Engineer: The target is a TetR family transcriptional regulator from Pseudomonas, possibly a single domain of it: MAFDRTQQLEQALLAVIAAATKMGVSSDALCAEAVGGLMADRNWQWSLSEHKHGAADEIEEALTKYLLAGVAKSPPTYRESPLL

The starting antibody Fv, numbered sequentially along each chain, is: VH: QVQLQESGAEVMKPGASVKISCKATGYIFRLHPIEWVKQRPGHGLEWIGEISLLTDYRYYNEKFKGKATFTADTSSNTAYMQLSSLTSEDSAVYYCARKDKVPDYWGQGTTLTVSS VL: DIELTQSPATLSVTPGDSVSLSCRASQSISDKLHWYQQKSHESPRLLIKYASTLESGIPSRFSGSGSGTDFTLSINSVETEDFGMYFCQQSSGRPFTFGGGTKLEIK

The two are predicted to dock like this:
């Protein structure tokens, strides 16, 4: 059960990153804004200072996984510049 | 093979500043944060902080805020740490390390000696 | 800050002995405890990540156990190349912290 919840949360985060990218938001900019907000203790009523470092790590890891999956699946026929 | 090559040993006077470099090869530089660690004889290992190249965030141990400043140049795959207002307490070996969730590859260390 | 207390400070053994090194955290860190070896004049080398996962290329005589606050690094049949310092490190909360180390030395 704990593994299912963790996998579901990771998939949800990856899906949000992917959807934002499809809507024209840079995944780097999205995740940088989120980490900045967590670390500045912005008053996002649900945000707890005791969890900000762990949450920032999860965002970093998800962004890394998202970017690596994009490289692995990208066809070599069209590449304006390497993201990585 | 992942390799982190640090700049050479430094001998500095109190009050000076020094910039230590960490050149990364063998992996995609911007996908992995760089951590900085201080080691003094008898004091073990102290985490100075970390720079994320993806989120552009710099995490500093409070003990080192105002002392250490992290930068990076993605075009040269090089991370930098500047130490300011040097004192004898800054004499140590300084490591950079690649973070893959955990520091897994370490530079060879840069020995800094601060003496009058 | 999360404090890591390593014991013993020094452990004197003969090659072939089996040993255990202790690391205790000042609060629960789940499984986010990692072990490093540092030989004289070398940089740290990652041995165990997340309490019990052996890093690639590390001999199987090394193993780790524990969760929460109490962690153990075990070396089954110490070899002469294993003498040196051992540090634990936590990644549960920043600042990340290291234990004071255990020196493994020849008896």

Analyst: All structures and binding effects discussed here are computed predictions, not measurements.

Engineer: The first trial is heavy-chain T55->L, in CDR-H2. What happens?

Analyst: Predicted binding is about the same. Threonine sits against target C31, A32 and V35, and leucine keeps these while reaching E60. However, heavy-chain L54 loses target T64 and heavy-chain Y57 loses V35, so the extra bulk may simply trade contacts. The parent sequence keeps threonine.

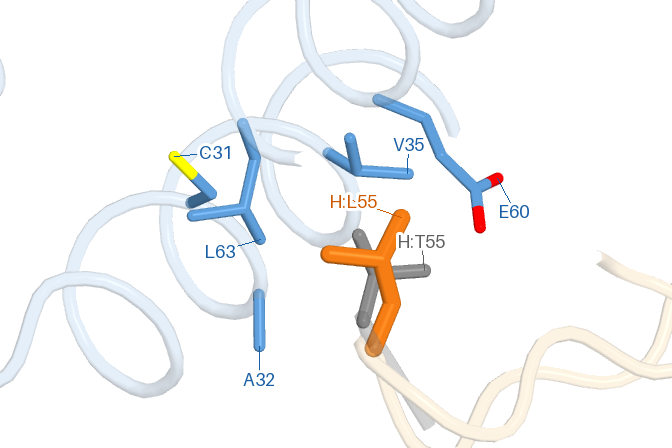
Heavy-chain T55->L near target C31, A32, V35 and E60, with the old side chain gray, the new one orange and target residues blue. In every panel, a dashed line is a polar contact in that particular model; the text goes by what most predictions agree on, which may be fewer bonds.

Engineer: What about light-chain S92->R, in CDR-L3?

Analyst: Predicted binding is stronger. Serine has no steady contact, whereas the longer arginine just grazes target E50 and H51, and the pose shifts. A positive charge plausibly suits this acidic neighborhood, though such light contact is only a partial explanation. R92 joins the parent sequence.

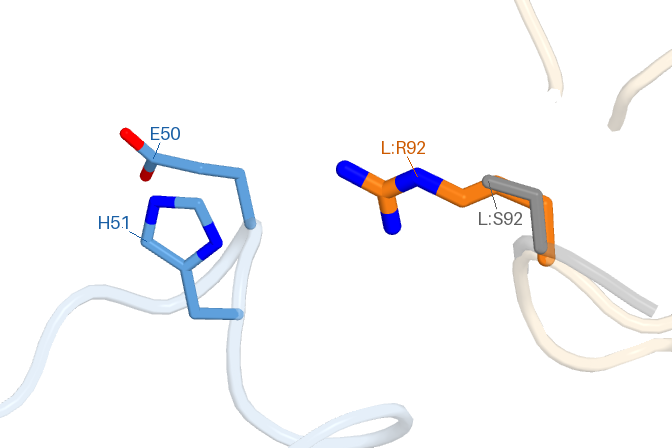
Light-chain S92->R beside target E50 and H51.

Engineer: And heavy-chain T55->L again, now with light-chain R92 present?

Analyst: This time predicted binding is weaker. Leucine again adds target E60 to C31, A32 and V35, and heavy-chain Y57 again loses V35. The pose moves, and light-chain R94 gains a hydrogen bond to target H53. The contacts don't clearly explain the different outcome, but a substitution tolerated in one background can be costly in another. T55 stays.

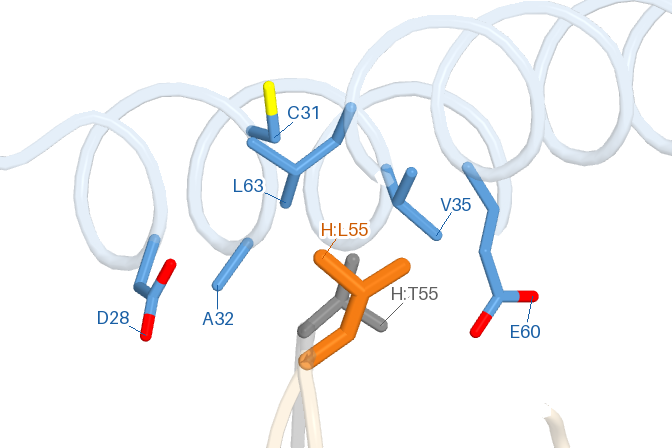
Heavy-chain T55->L among target C31, A32, V35 and E60.

Engineer: What does heavy-chain Y59->V do, in CDR-H2?

Analyst: It is predicted to be severely damaging. Tyrosine rests against target M39, a natural pairing of an aromatic ring with methionine. Short, branched valine may be unable to fill that space, but the variant has no reliable pose to confirm it.

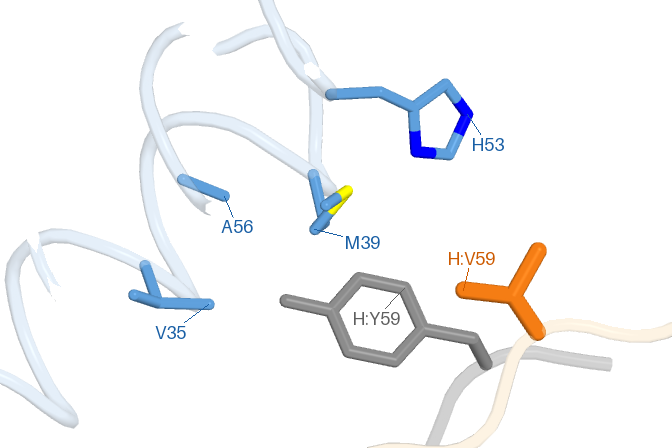
Heavy-chain Y59->V near target M39 and H53.

Engineer: And a polar side chain there, heavy-chain Y59->N?

Analyst: Predicted binding is weaker, though less drastically. Asparagine gives up target M39 and only brushes H53. The pose shifts and heavy-chain T55 gains a hydrogen bond to target E60, which apparently cannot replace the ring's packing. The parent sequence keeps Y59.

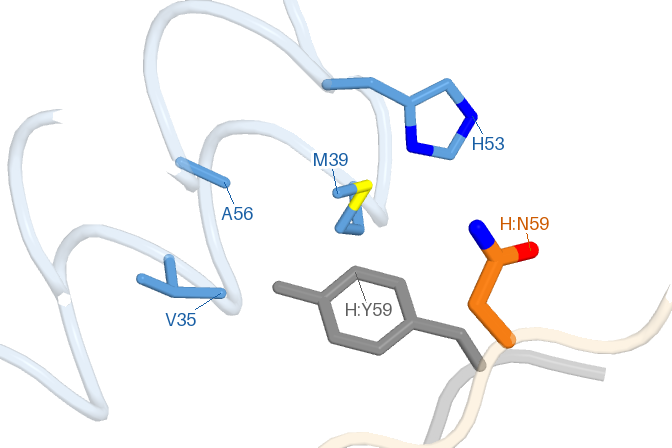
Heavy-chain Y59->N with target M39 and H53.

Engineer: How does light-chain R94->P fare, in CDR-L3?

Analyst: Predicted binding is far weaker. Arginine lies against target H53 and forms a salt bridge with D57. Proline has neither that reach nor that charge, and it constrains the backbone. Any of these could matter, as no dependable pose emerges. R94 stays.

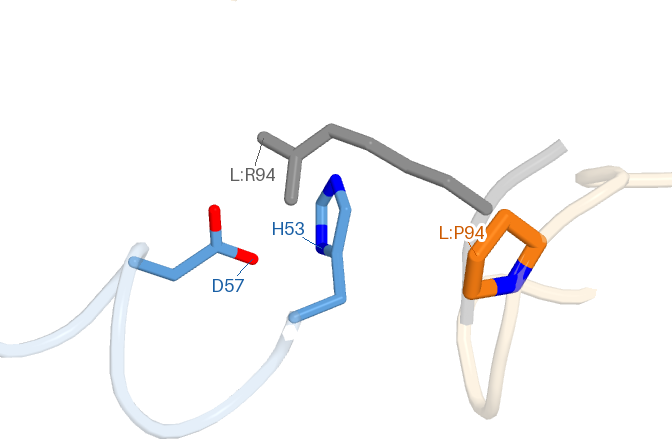
Light-chain R94->P near target H53 and D57.

Engineer: What about its neighbor, with light-chain G93->N?

Analyst: That is predicted to be advantageous. Glycine hardly meets target H53, while asparagine settles against it. The gain probably comes from supplying a side chain where there was none. The parent sequence now carries light-chain R92 and N93.

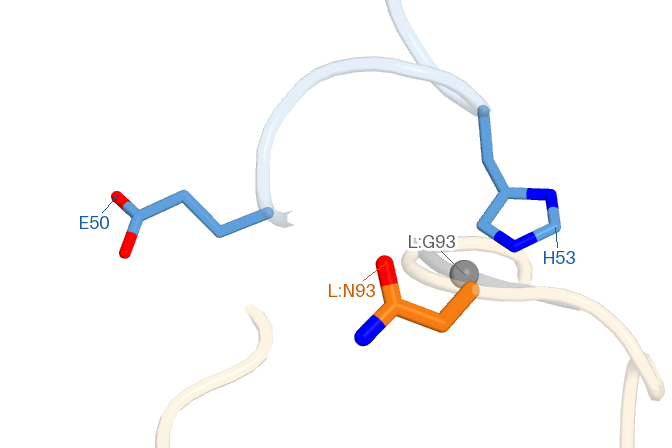
Light-chain G93->N beside target E50 and H53.

Engineer: What follows from heavy-chain S52->T, in CDR-H2?

Analyst: Predicted binding is much weaker. Serine hydrogen-bonds to target E60, but threonine merely presses against it. The pose shifts, heavy-chain K99 loses its salt bridge to target D57, and light-chain R92 loses a hydrogen bond it makes in the parent sequence to the backbone of target E50. Heavy-chain T55 bonds to E60 instead, yet the added methyl seems too much for this spot. S52 stays.

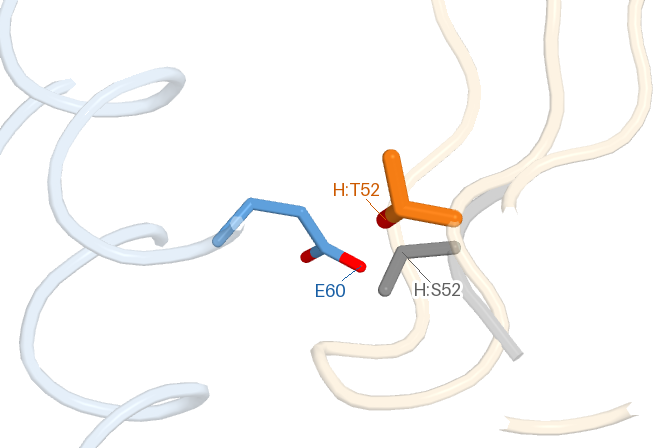
Heavy-chain S52->T next to target E60.

Engineer: And heavy-chain P33->Y, in CDR-H1?

Analyst: The substitution is predicted to be highly damaging and is dropped. Proline's compact ring sits against target E60. Tyrosine may be too large, or the loop may need proline's rigidity; without a credible pose, both remain guesses.

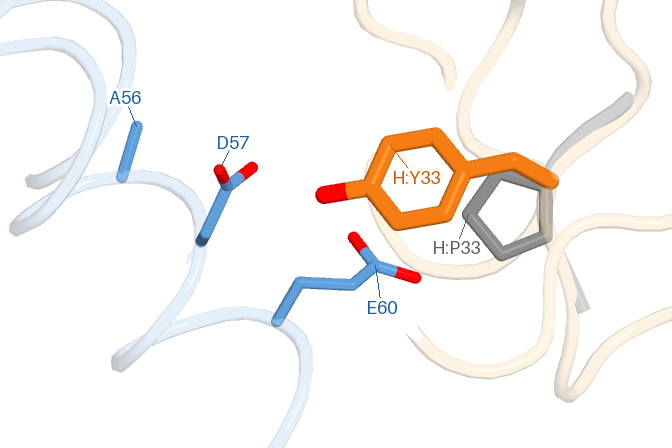
Heavy-chain P33->Y, laid onto the earlier design's pose, near target A56, D57 and E60.

Engineer: What does light-chain N93->M do?

Analyst: It is predicted to be tolerated, with no clear gain. Methionine lies against target H53 as asparagine does, suggesting that this contact depends on packing more than on the amide. The backbone of heavy-chain L31 also gains a hydrogen bond to target T64, without evident benefit. The parent sequence keeps N93.

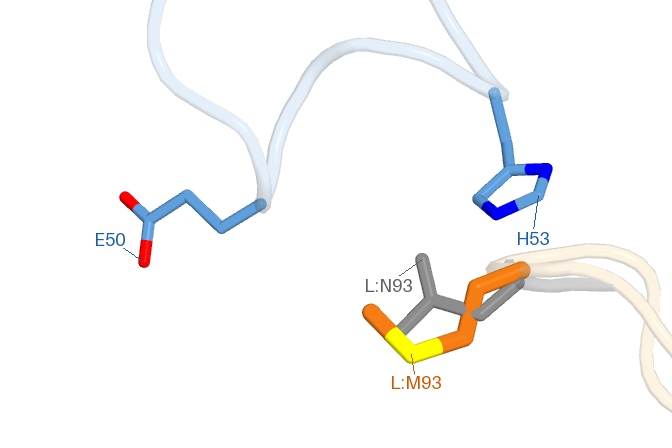
Light-chain N93->M by target E50 and H53.

Engineer: How about heavy-chain P33->D?

Analyst: Predicted binding is far weaker. Proline's neutral contact gives way to a negative charge beside target E60. Heavy-chain E50 now also lies near that glutamate, and heavy-chain S52 loses its hydrogen bond to it, although heavy-chain Y59 gains one. Repulsion is a likely factor. Taken with tyrosine, this suggests a need for something compact and uncharged, so P33 stays.

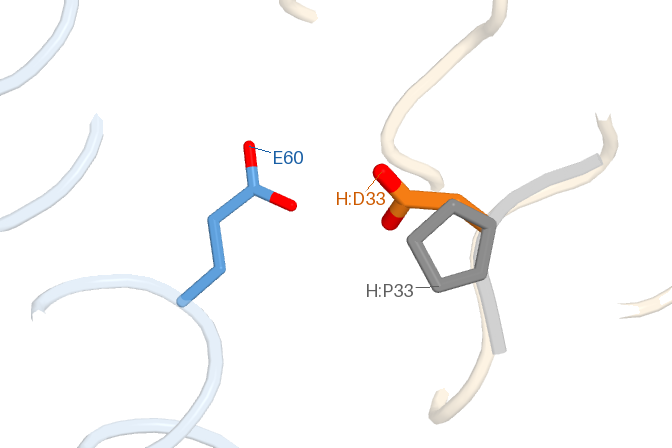
Heavy-chain P33->D beside target E60.

Engineer: What happens with heavy-chain Y57->F, in CDR-H2?

Analyst: Predicted binding is weaker. Both rings cover target V35, G36 and M39, and the only addition is the hydrogen bond from the heavy-chain L31 backbone to target T64. The hydroxyl seems to matter, but the contacts don't show why. Y57 stays.

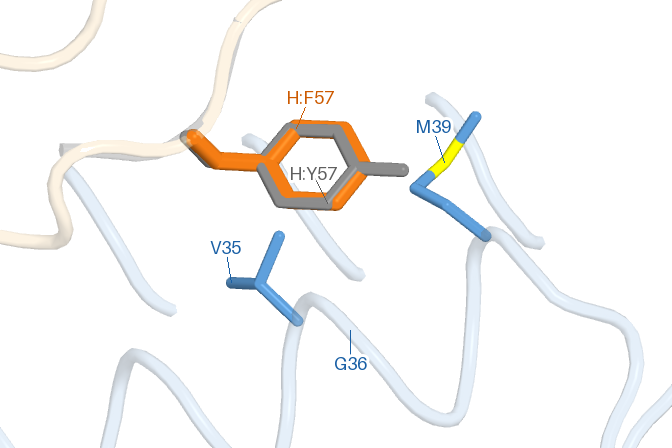
Heavy-chain Y57->F against target V35, G36 and M39.

Engineer: And a positive charge, with heavy-chain Y59->R?

Analyst: It is predicted to be very damaging. Arginine forms a hydrogen bond with target H53 and a salt bridge with D57, but leaves M39. Heavy-chain P33 also loses target E60, and heavy-chain Y57 loses G36. With valine and asparagine, this suggests that the ring on M39 is worth more than new polar contacts. Y59 remains.

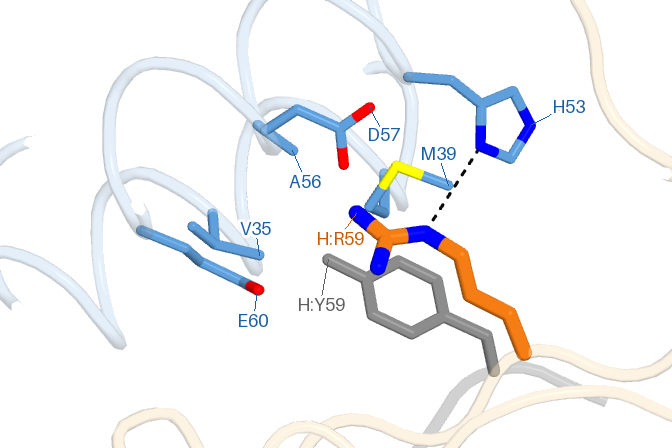
Heavy-chain Y59->R among target M39, H53 and D57.

Engineer: What about light-chain N93->K?

Analyst: Predicted binding is much weaker. Asparagine's packing on target H53 disappears, and lysine finds no lasting partner. Since methionine is tolerated, length alone is an unlikely cause; a positive charge between light-chain R92 and R94 may be unfavorable. N93 is retained.

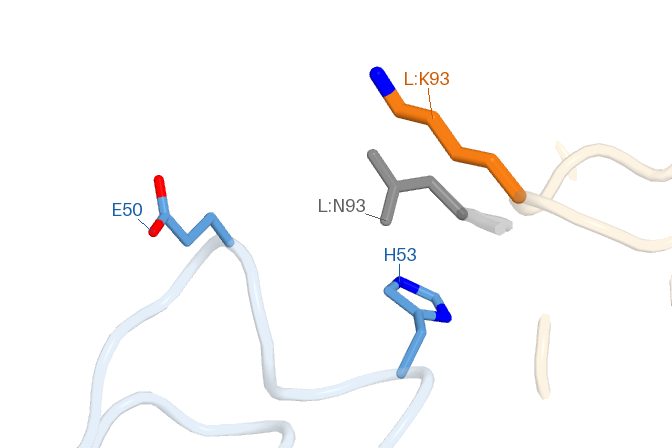
Light-chain N93->K near target E50 and H53.

Engineer: And light-chain R94->K?

Analyst: Predicted binding is far weaker, although lysine keeps both the packing on target H53 and the salt bridge to D57. Elsewhere, light-chain N93 loses H53 and heavy-chain Y57 loses target G36, while hydrogen bonds to T64 and E60 appear. Arginine's broad, flat guanidinium group may hold the loop in a way that charge alone cannot. R94 stays.

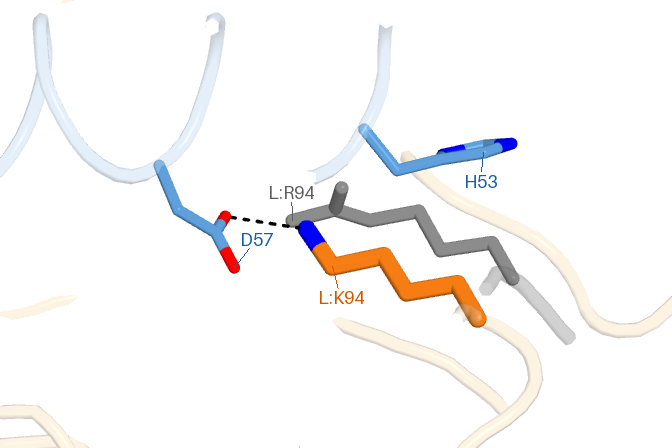
Light-chain R94->K with target H53 and D57.

Engineer: How does heavy-chain T55->F fare?

Analyst: It is predicted to be damaging. In the current parent sequence, threonine touches target C31 and A32, and phenylalanine extends to V35, E60 and L63 as well. But heavy-chain L54 loses target L67, and heavy-chain Y57 loses V35 and G36. As with leucine, bulk appears to come at the neighbors' expense, so T55 is kept.

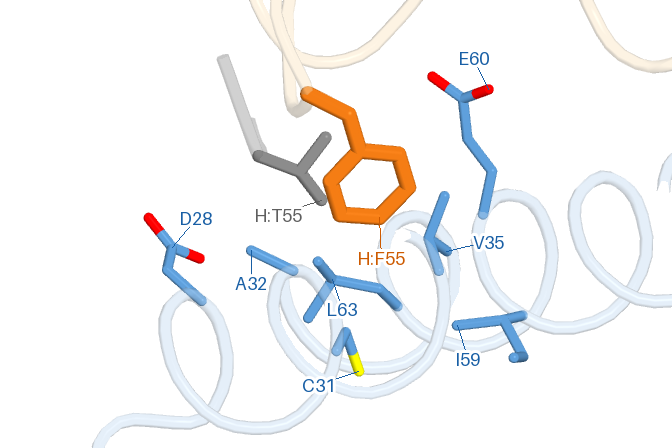
Heavy-chain T55->F among target C31, A32, V35, E60 and L63.

Engineer: What does reversing the charge do, with light-chain R94->E?

Analyst: Predicted binding is much weaker. Glutamate still lies against target H53 and even hydrogen-bonds to it, but the salt bridge to D57 is gone. Light-chain N93 loses H53, as it does with lysine at 94. Together, the replacements suggest that both arginine's charge and its shape matter. The parent sequence is unchanged.

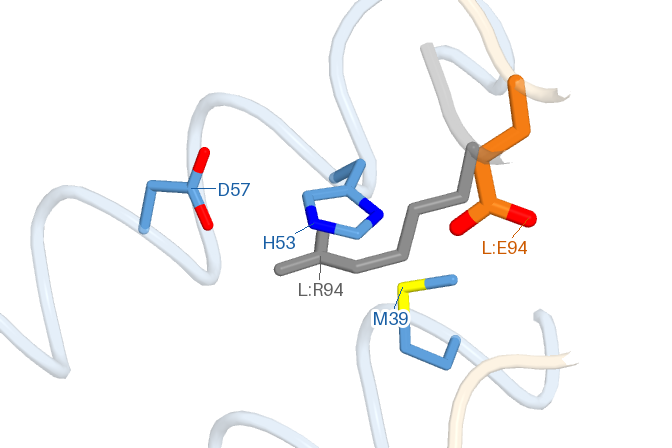
Light-chain R94->E near target H53 and D57.

Engineer: And heavy-chain L54->N, in CDR-H2?

Analyst: Predicted binding is weaker. Leucine spans target L63, T64 and L67, while asparagine reaches only L63. Heavy-chain P33 also loses target E60. New hydrogen bonds to E60 and T64 form elsewhere, but this largely hydrophobic stretch of helix seems to prefer a nonpolar partner. L54 stays.

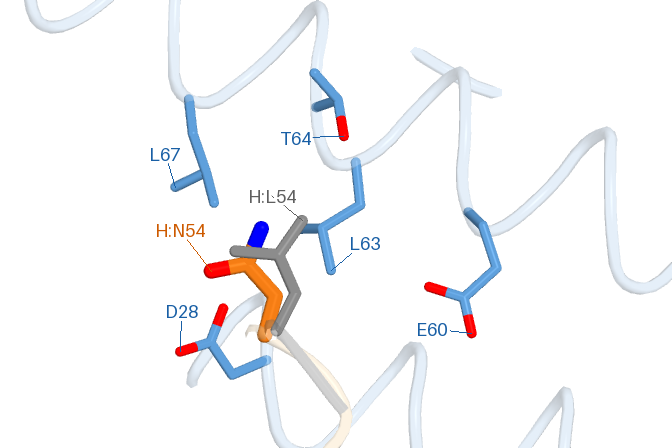
Heavy-chain L54->N beside target L63, T64 and L67.

Engineer: Which design is best overall?

Analyst: The one carrying light-chain S92->R and G93->N. Its predicted binding is far stronger than the starting design's, with moderate confidence in the modelled interface.

Its sequence is: VH: QVQLQESGAEVMKPGASVKISCKATGYIFRLHPIEWVKQRPGHGLEWIGEISLLTDYRYYNEKFKGKATFTADTSSNTAYMQLSSLTSEDSAVYYCARKDKVPDYWGQGTTLTVSS VL: DIELTQSPATLSVTPGDSVSLSCRASQSISDKLHWYQQKSHESPRLLIKYASTLESGIPSRFSGSGSGTDFTLSINSVETEDFGMYFCQQSRNRPFTFGGGTKLEIK

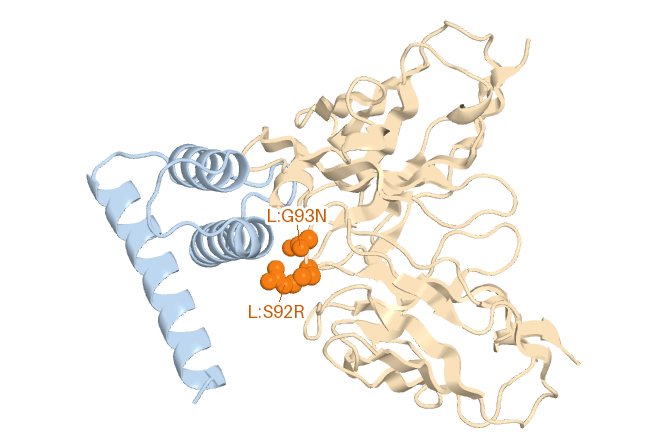
The whole final complex, with the target pale blue, the binder pale orange and the side chains that differ from the start as orange spheres.

Engineer: So what does this target want from a binder?

Analyst: The predictions favor nonpolar and aromatic packing on its helices: heavy-chain L54 on target L63, T64 and L67, heavy-chain Y57 on V35, G36 and M39, and heavy-chain Y59 on M39. Small side chains suit the spaces between, with heavy-chain P33 and S52 at target E60, and heavy-chain T55 at C31 and A32.

In CDR-L3, they favor arginine at light-chain 92 for the backbone of target E50, neutral asparagine or methionine at 93 for H53, and specifically arginine at 94 for H53 and D57. Heavy-chain R30, K99 and K101 meet the acidic target residues D28, D57 and E61, while heavy-chain I28 and L31 cover target L84, L67 and L68, though no trial varies them.

The predictions argue against added bulk at heavy-chain 33, 52 or 55, an acid at heavy-chain 33 or light-chain 94, lysine at light-chain 93, and trading hydrophobic packing for polar contacts. Even serine to threonine, tyrosine to phenylalanine and arginine to lysine are predicted to weaken binding at the positions tried.